# Designing a minibinder for a C1q domain-containing protein

The target is a C1q domain-containing protein from Dreissena polymorpha.

Target sequence: MHVFITNSERQVVGTVAFSAYLNHDVTNLGPDHTIQLQGVVINEGNAYNPHTGVFTVPLDGVYFLTFTAEDYRPHRELLDIVVDGQMISSTVFGQNIDHYVGGNTVLAGLRKGQSVWVAVDSSESTGGSLQGDTGRYTTFSGFYLFE

Starting binder sequence: DKEIIELLEELEILIDEIPDPDARRVAAEEYENLKRLFERLRKRNDKSSEEAKKNLAKIMKRFIKILKEVLEVEKEQ

Backbone model:
């Protein structure tokens, strides 16, 4: 009973925190496309999976979540922070201006086992794109606060 | 530019007050990202960058608002 066993208590020892950025351009984005941020800077608790782009909630509580994107192209994108497929925050950028910045920060009450990710809004058309490199134009970050 | 500089200064103070080191690291990474973004916008200095600065200020104000809520809860135990 330890690890799966003596951890029968529902608390996580240590912290839950992640910060990731797009480390390459992503193209052919369409509705509901999950953004996979593979430039991992912080992943305490190992709850963010850069290959799926999914943060899996390891314990019930209130979480700080933030997403920021910057793009130089006049290309509309509507991006959502999503919990189990339901949008909890949205930002739009790239609406016919050469340099766009979008993002939002939220506090979210989450339950263990929920999935959190950034996705292209279901209303968008295909053909979207996001820039990525060491300039860290697109980032997704979060941390656990309290029960 | 003056508004954003003041917002960055306020963010830095609030982030330094976060007691959990991993939360503080995450907040600091986002602060550095926003600061780099501002530096890119200042270099461009055209109409589209002025619109982007307005959005950046909104993002920073929201970030500050949320950080203040975080720190207030923690202060009350």
């Amino acid at each position: 009973m330890h690890v799966f066993i003596t951890n029968s208590e529902r608390q996580v020892v240590g912290t839950v925190a992640f910060s990731a950025y797009l480390n390459h351009d992503v193209t052919n984005l369409g509705p509901d496309h999950t953004i996979q941020l593979q430039g991992v800077v912080i992943n305490e608790g190992n709850a963010y999976n850069p290959h799926t782009g999914v943060f899996t909630v390891p314990l019930d509580g209130v979480y700080f979540l933030t997403f920021t994107a910057e793009d130089y192209r006049p290309h509309r994108e509507l991006l959502d922070i999503v919990v189990d497929g339901q949008m909890i925050s949205s930002t739009v950028f790239g609406q016919n201006i050469d340099h766009y910045v979008g993002g939002n920060t939220v506090l979210a009450g989450l339950r263990k086992g929920q999935s959190v990710w950034v996705a292209v809004d279901s209303s968008e058309s295909t053909g979207g794109s996001l820039q990525g490199d060491t300039g860290r134009y697109t980032t997704f970050s979060g941390f656990y606060l309290f029960e | 530019d003056k508004e954003i500089i003041e917002l960055l200064e306020e963010l830095e103070i609030l982030i330094d007050e976060i007691p959990d080191p991993d939360a503080r690291r995450v907040a600091a990474e986002e602060y550095e990202n926003l600061k780099r973004l501002f530096e890119r916008l200042r270099k461009r200095n055209d109409k589209s960058s002025e619109e982007a600065k307005k959005n950046l200020a909104k993002i920073m104000k929201r970030f500050i608002k949320i950080l203040k809520e975080v720190l207030e809860v923690e202060k009350e135990q």

Every structure and effect on binding described here comes from computation rather than experiment.

## Round 1

Problem: The starting binder is the first reference, the design to beat. How do the substitutions Ala23Ile, Glu29Asp and Arg62Lys affect it?

Solution: They are predicted to impair binding severely. In the reference, Ala23 touches target Phe143, Glu29 forms a salt bridge with target Arg136, and Arg62 hydrogen-bonds to the backbone of target Thr105. The variant cannot be placed reliably, so the cause is unclear.

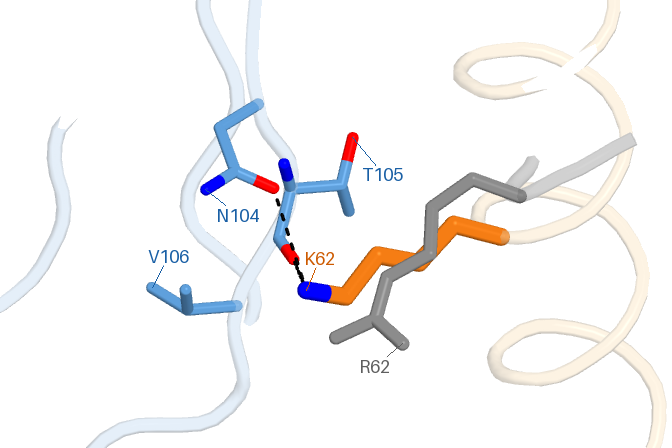
Arg62Lys near target Asn104 and Thr105, with the old side chain gray, the new one orange and target residues blue. In every panel, a dashed line is a polar contact in that particular model; only those that persist from model to model count as bonds in the text.

## Round 2

Problem: What do Asn55Glu, Arg62Gln and Glu69Leu do in helix 3?

Solution: They are expected to reduce affinity greatly. Asn55 and Arg62 originally hydrogen-bond to the target backbone at Val101 and Thr105, while Glu69 only grazes target Leu107. Those bonds may suffer, but the modelled arrangement is too uncertain to tell.

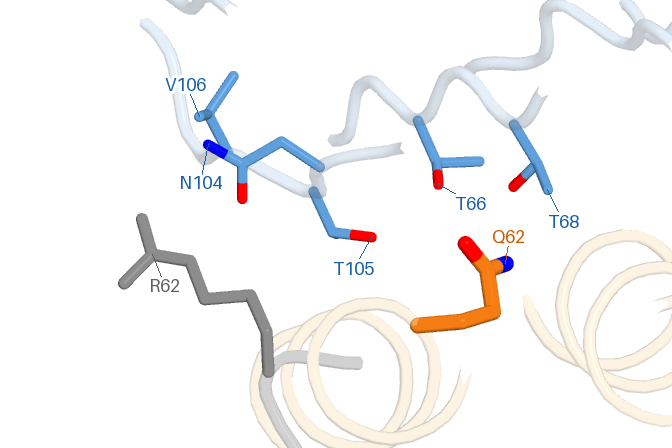
Arg62Gln, laid onto the reference pose, near target Asn104 and Thr105.

## Round 3

Problem: How does the binder respond to Arg36Lys and Asn55Lys?

Solution: The pair is computed to be unfavorable. Lys36 escapes the like charge of target Arg136, while Lys55 hydrogen-bonds to the target backbone at Val92 instead of Val101. Easing repulsion should help, so the long, charged Lys55 is the likelier culprit.

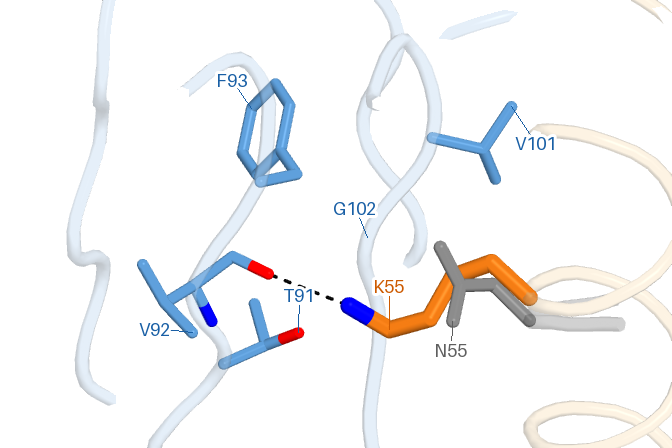
Asn55Lys with target Val92 and Val101.

## Round 4

Problem: What follows from Ala23Ile and Arg25His in helix 2?

Solution: Predicted binding is strongly impaired. Ile23 still meets target Phe143. His25 keeps arginine's contact with target Ile42 but, being shorter and mostly neutral, loses the salt bridge to target Glu44. Isoleucine also suits helices less well than alanine, so either substitution could be responsible.

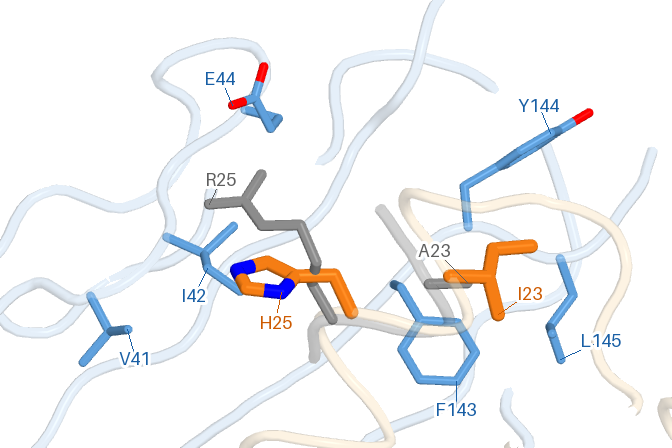
Arg25His and Ala23Ile with target Ile42, Glu44 and Phe143.

## Round 5

Problem: Do Arg44Gly and Arg62Met help or hurt?

Solution: They are expected to reduce affinity. Gly44 gives up a salt bridge with target Asp98 and contact with target His99. Met62 still lies against target Thr105 but cannot donate arginine's hydrogen bond to its backbone. Both losses plausibly contribute.

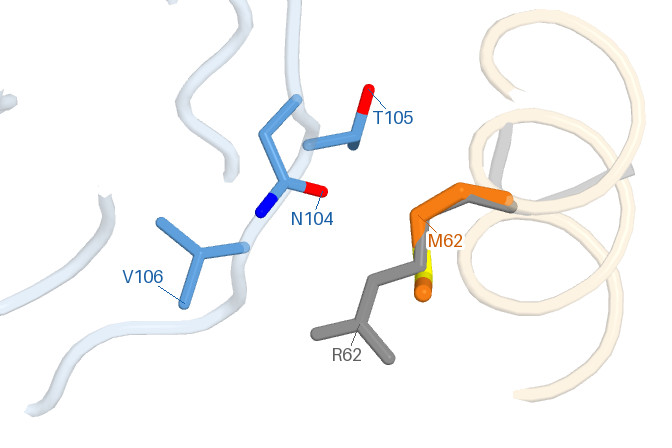
Arg62Met beside target Asn104, Thr105 and Val106.

## Round 6

Problem: What is the effect of Ala23Leu with Leu56Asn?

Solution: It is computed to be highly unfavorable. Leu23 reaches target Leu145 as well as Phe143, and Asn56 loses only a glancing touch on target Val101. These contacts do not explain the drop, though a polar residue at 56 might weaken the binder's own fold.

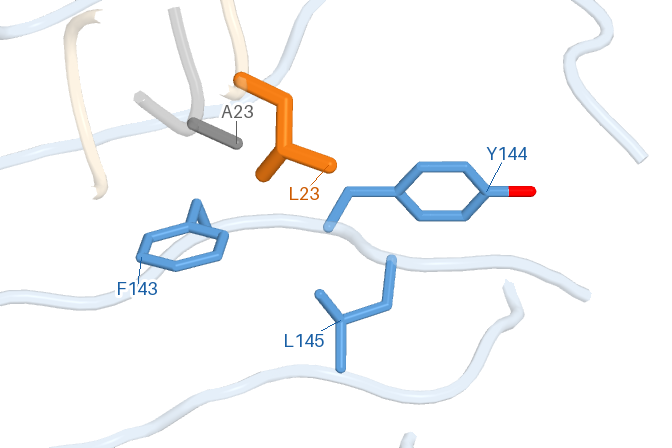
Ala23Leu beside target Phe143 and Leu145.

## Round 7

Problem: How do Leu37Ile, Ser48Asp and Val73Ile fare together?

Solution: They are predicted to improve binding, and all three enter the reference. Ile37 keeps target Val101 and adds Glu70, while Ile73 stays on target Phe146. Where Ser48 only brushes the target, Asp48 packs against it and hydrogen-bonds to its Tyr100, despite the like charge of target Asp98. The added contacts may account for the gain.

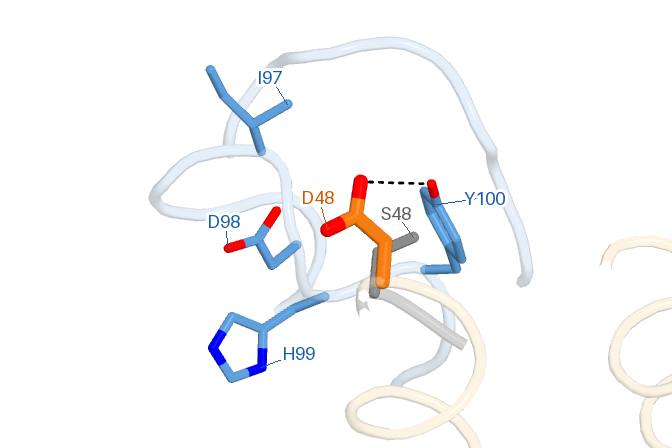
Ser48Asp with target Ile97, Asp98 and Tyr100.

## Round 8

Problem: What happens with Arg40Ile, Glu69Val and Glu76Ser?

Solution: Affinity is expected to fall. Ile40 retains contact with target Tyr137 but loses arginine's salt bridge to target Glu70 and its hydrogen bond to the backbone of target Gly135. That probably outweighs Val69 settling onto target Leu107. Position 76 has no lasting contact either way.

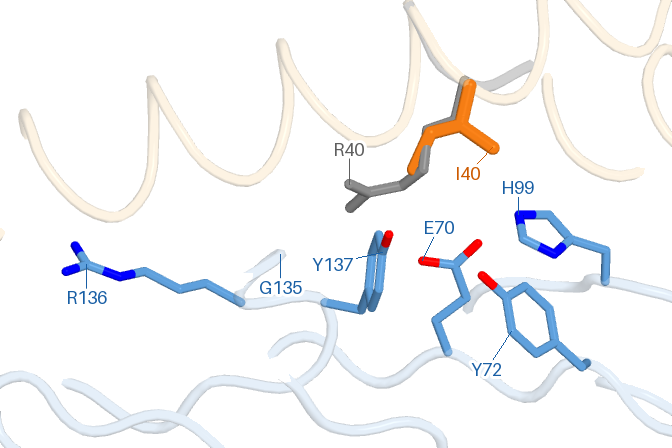
Arg40Ile with target Glu70, Gly135 and Tyr137.

## Round 9

Problem: What comes of Asp46Gln and Ile73Val?

Solution: Predicted binding is essentially unchanged, and the reference stays. Loop position 46 makes no stable contact, and valine covers target Phe146 as isoleucine does. This suggests that the gain in round 7 comes mainly from position 37, position 48 or both.

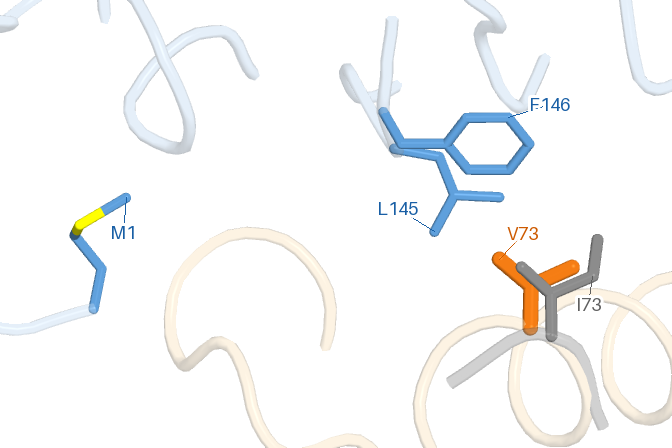
Ile73Val beside target Leu145 and Phe146.

## Round 10

Problem: How do Glu30Tyr, Arg62Gln and Ile66Met compare with the reference?

Solution: They are predicted to impair binding. Tyr30 hydrogen-bonds to target Thr66 and Thr68, where glutamate bonds to Thr68 and Thr139. Gln62 keeps the backbone bond to target Thr105 but loses the bond to Asn104, and Met66 adds target Val106. Glutamine's shorter reach may matter, though its effect is not isolated.

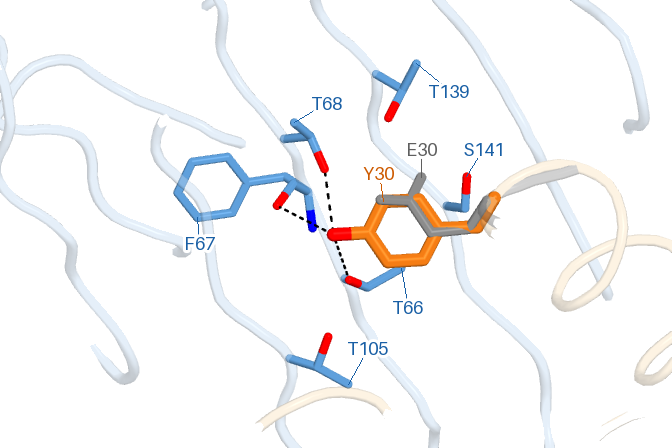
Glu30Tyr among target Thr66, Thr68 and Thr139.

## Round 11

Problem: What do Ala23Phe and Val26Met do in helix 2?

Solution: The pair is computed to be roughly neutral and is not kept. Phe23 spreads from target Phe143 onto Phe64 and Leu145, while Met26 gains target Phe64 but leaves Ala17 and Gly142. Since a large ring fits here, bulk alone seems not to explain the earlier results at position 23.

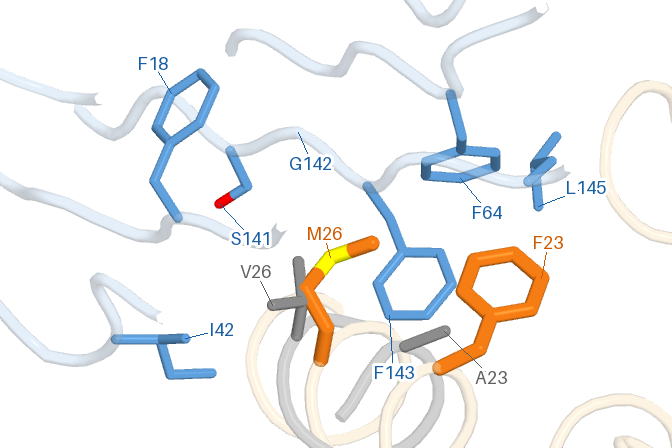
Val26Met and Ala23Phe with target Ile42, Phe64, Phe143 and Leu145.

## Round 12

Problem: Do Glu30Met and Leu41Ile help or hurt?

Solution: Expected affinity hardly moves, so neither is adopted. Met30 gives up hydrogen bonds to target Thr68 and Thr139 and rests against target Thr66 and Ser141. Ile41 touches target Tyr72 as leucine does. Packing can apparently stand in for the polar bonds at position 30.

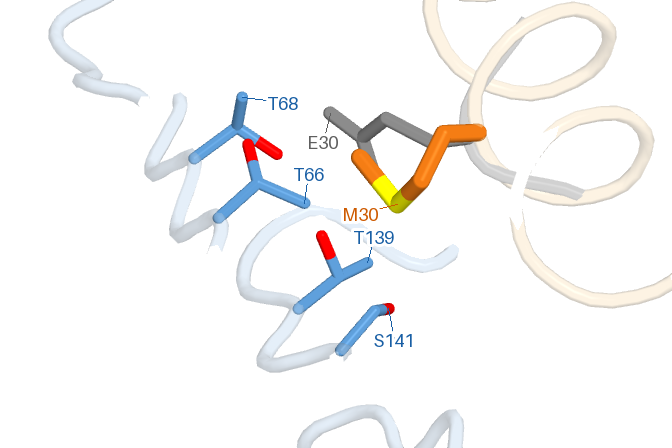
Glu30Met among target Thr66, Thr68, Thr139 and Ser141.

## Round 13

Problem: What is the effect of Asp22Leu with Phe63Leu?

Solution: The pair is expected to enhance affinity, and both join the reference. Asp22 holds a negative charge beside target Glu44, whereas Leu22 removes that repulsion and lies against target Thr15, Ala17 and Glu44. Leu63 keeps the contact with target Phe64. Position 22 is the likelier source of the gain, which comes even though binder Arg25 loses its salt bridge.

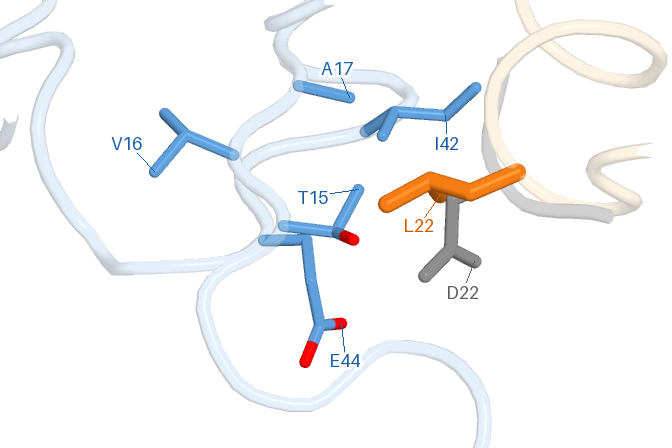
Asp22Leu with target Thr15, Ala17 and Glu44.

## Round 14

Problem: How does the binder respond to Arg40His and Asn55Ser?

Solution: Binding is predicted to stay about level, and the reference stands. His40 replaces the salt bridge to target Glu70 with a hydrogen bond and adds target His99. Ser55 preserves the backbone bond to target Val101 and touches Tyr100. Keeping the same polar partners may explain the tolerance.

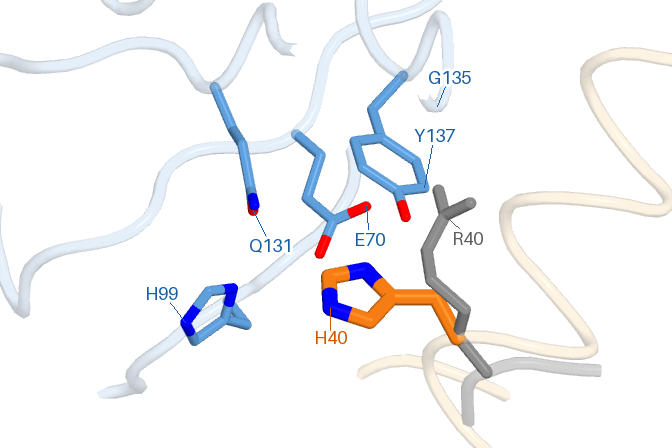
Arg40His with target Glu70, His99 and Tyr137.

## Round 15

Problem: What follows from Arg44Tyr and Val70Thr?

Solution: The computed effect is unfavorable. Neither residue at 44 engages the target consistently here. Val70 contacts target Phe143 and Leu145, but Thr70 keeps only Leu145, and binder Glu74 slips off that residue. A hydroxyl probably suits this hydrophobic patch less well than a methyl.

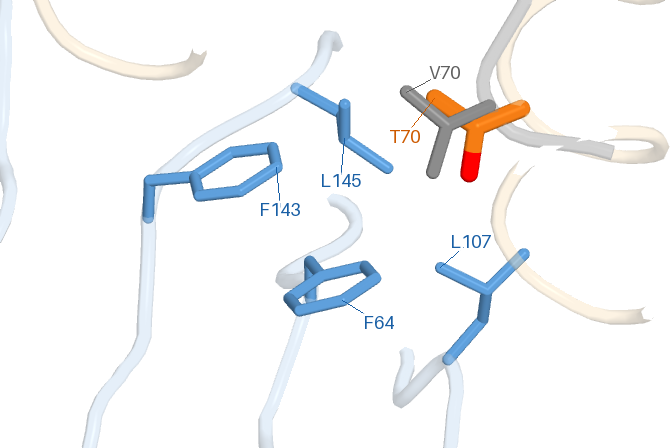
Val70Thr beside target Phe143 and Leu145.

## Round 16

Problem: How do Arg40Trp and Leu56Val fare together?

Solution: They are predicted to impair binding. Trp40 leaves target Glu70 and Tyr137 for His99, while Val56 meets target Val101 more closely than leucine does. As in round 8, losing the polar link to Glu70 is the likely cost.

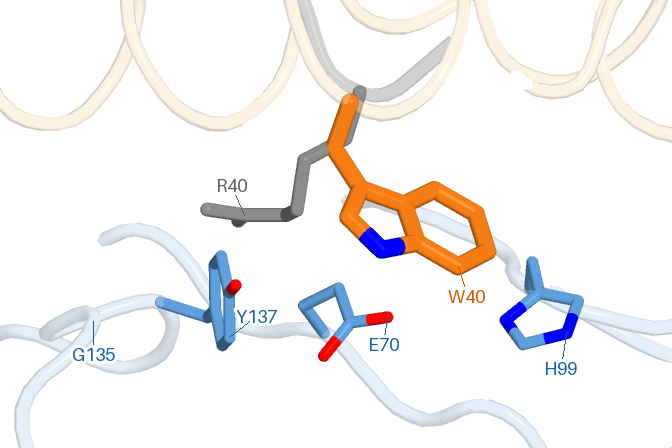
Arg40Trp with target Glu70, His99 and Tyr137.

## What this target wants from a binder

The best design comes from round 13 and carries Asp22Leu, Leu37Ile, Ser48Asp, Phe63Leu and Val73Ile. It is predicted to bind far better than the starting binder, through a confidently modelled interface.

Final binder sequence: DKEIIELLEELEILIDEIPDPLARRVAAEEYENLKRIFERLRKRNDKDSEEAKKNLAKIMKRLIKILKEVLEIEKEQ

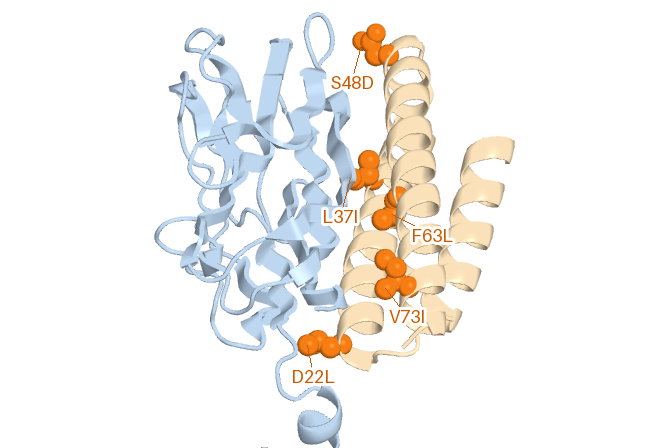
The final complex, with the target pale blue, the binder pale orange and side chains that differ from the start as orange spheres.

The predictions favor two helices laid across the target's strands, with nonpolar side chains on its hydrophobic surface. Binder Ala23, Val26, Leu63, Ile66, Val70 and Ile73 cover the patch around target Phe64, Phe143, Leu145 and Phe146, while binder Ile37 and Ile59 cover target Val101. Beside target Glu44, leucine appears preferable to an acid at position 22.

They also favor keeping particular polar partners: arginine or histidine at 40 for target Glu70, a small neutral asparagine or serine at 55 near target Val101, and arginine at 62 for target Asn104 and Thr105. Asp48 may help near target Ile97 and Tyr100, and position 30 accepts glutamate or methionine.

The predictions argue against hydrophobic residues at 40, charges at 55, threonine at 70, and isoleucine or leucine at 23, although phenylalanine is tolerated there alongside Met26. Because every round combines substitutions, these preferences for individual positions remain inferences.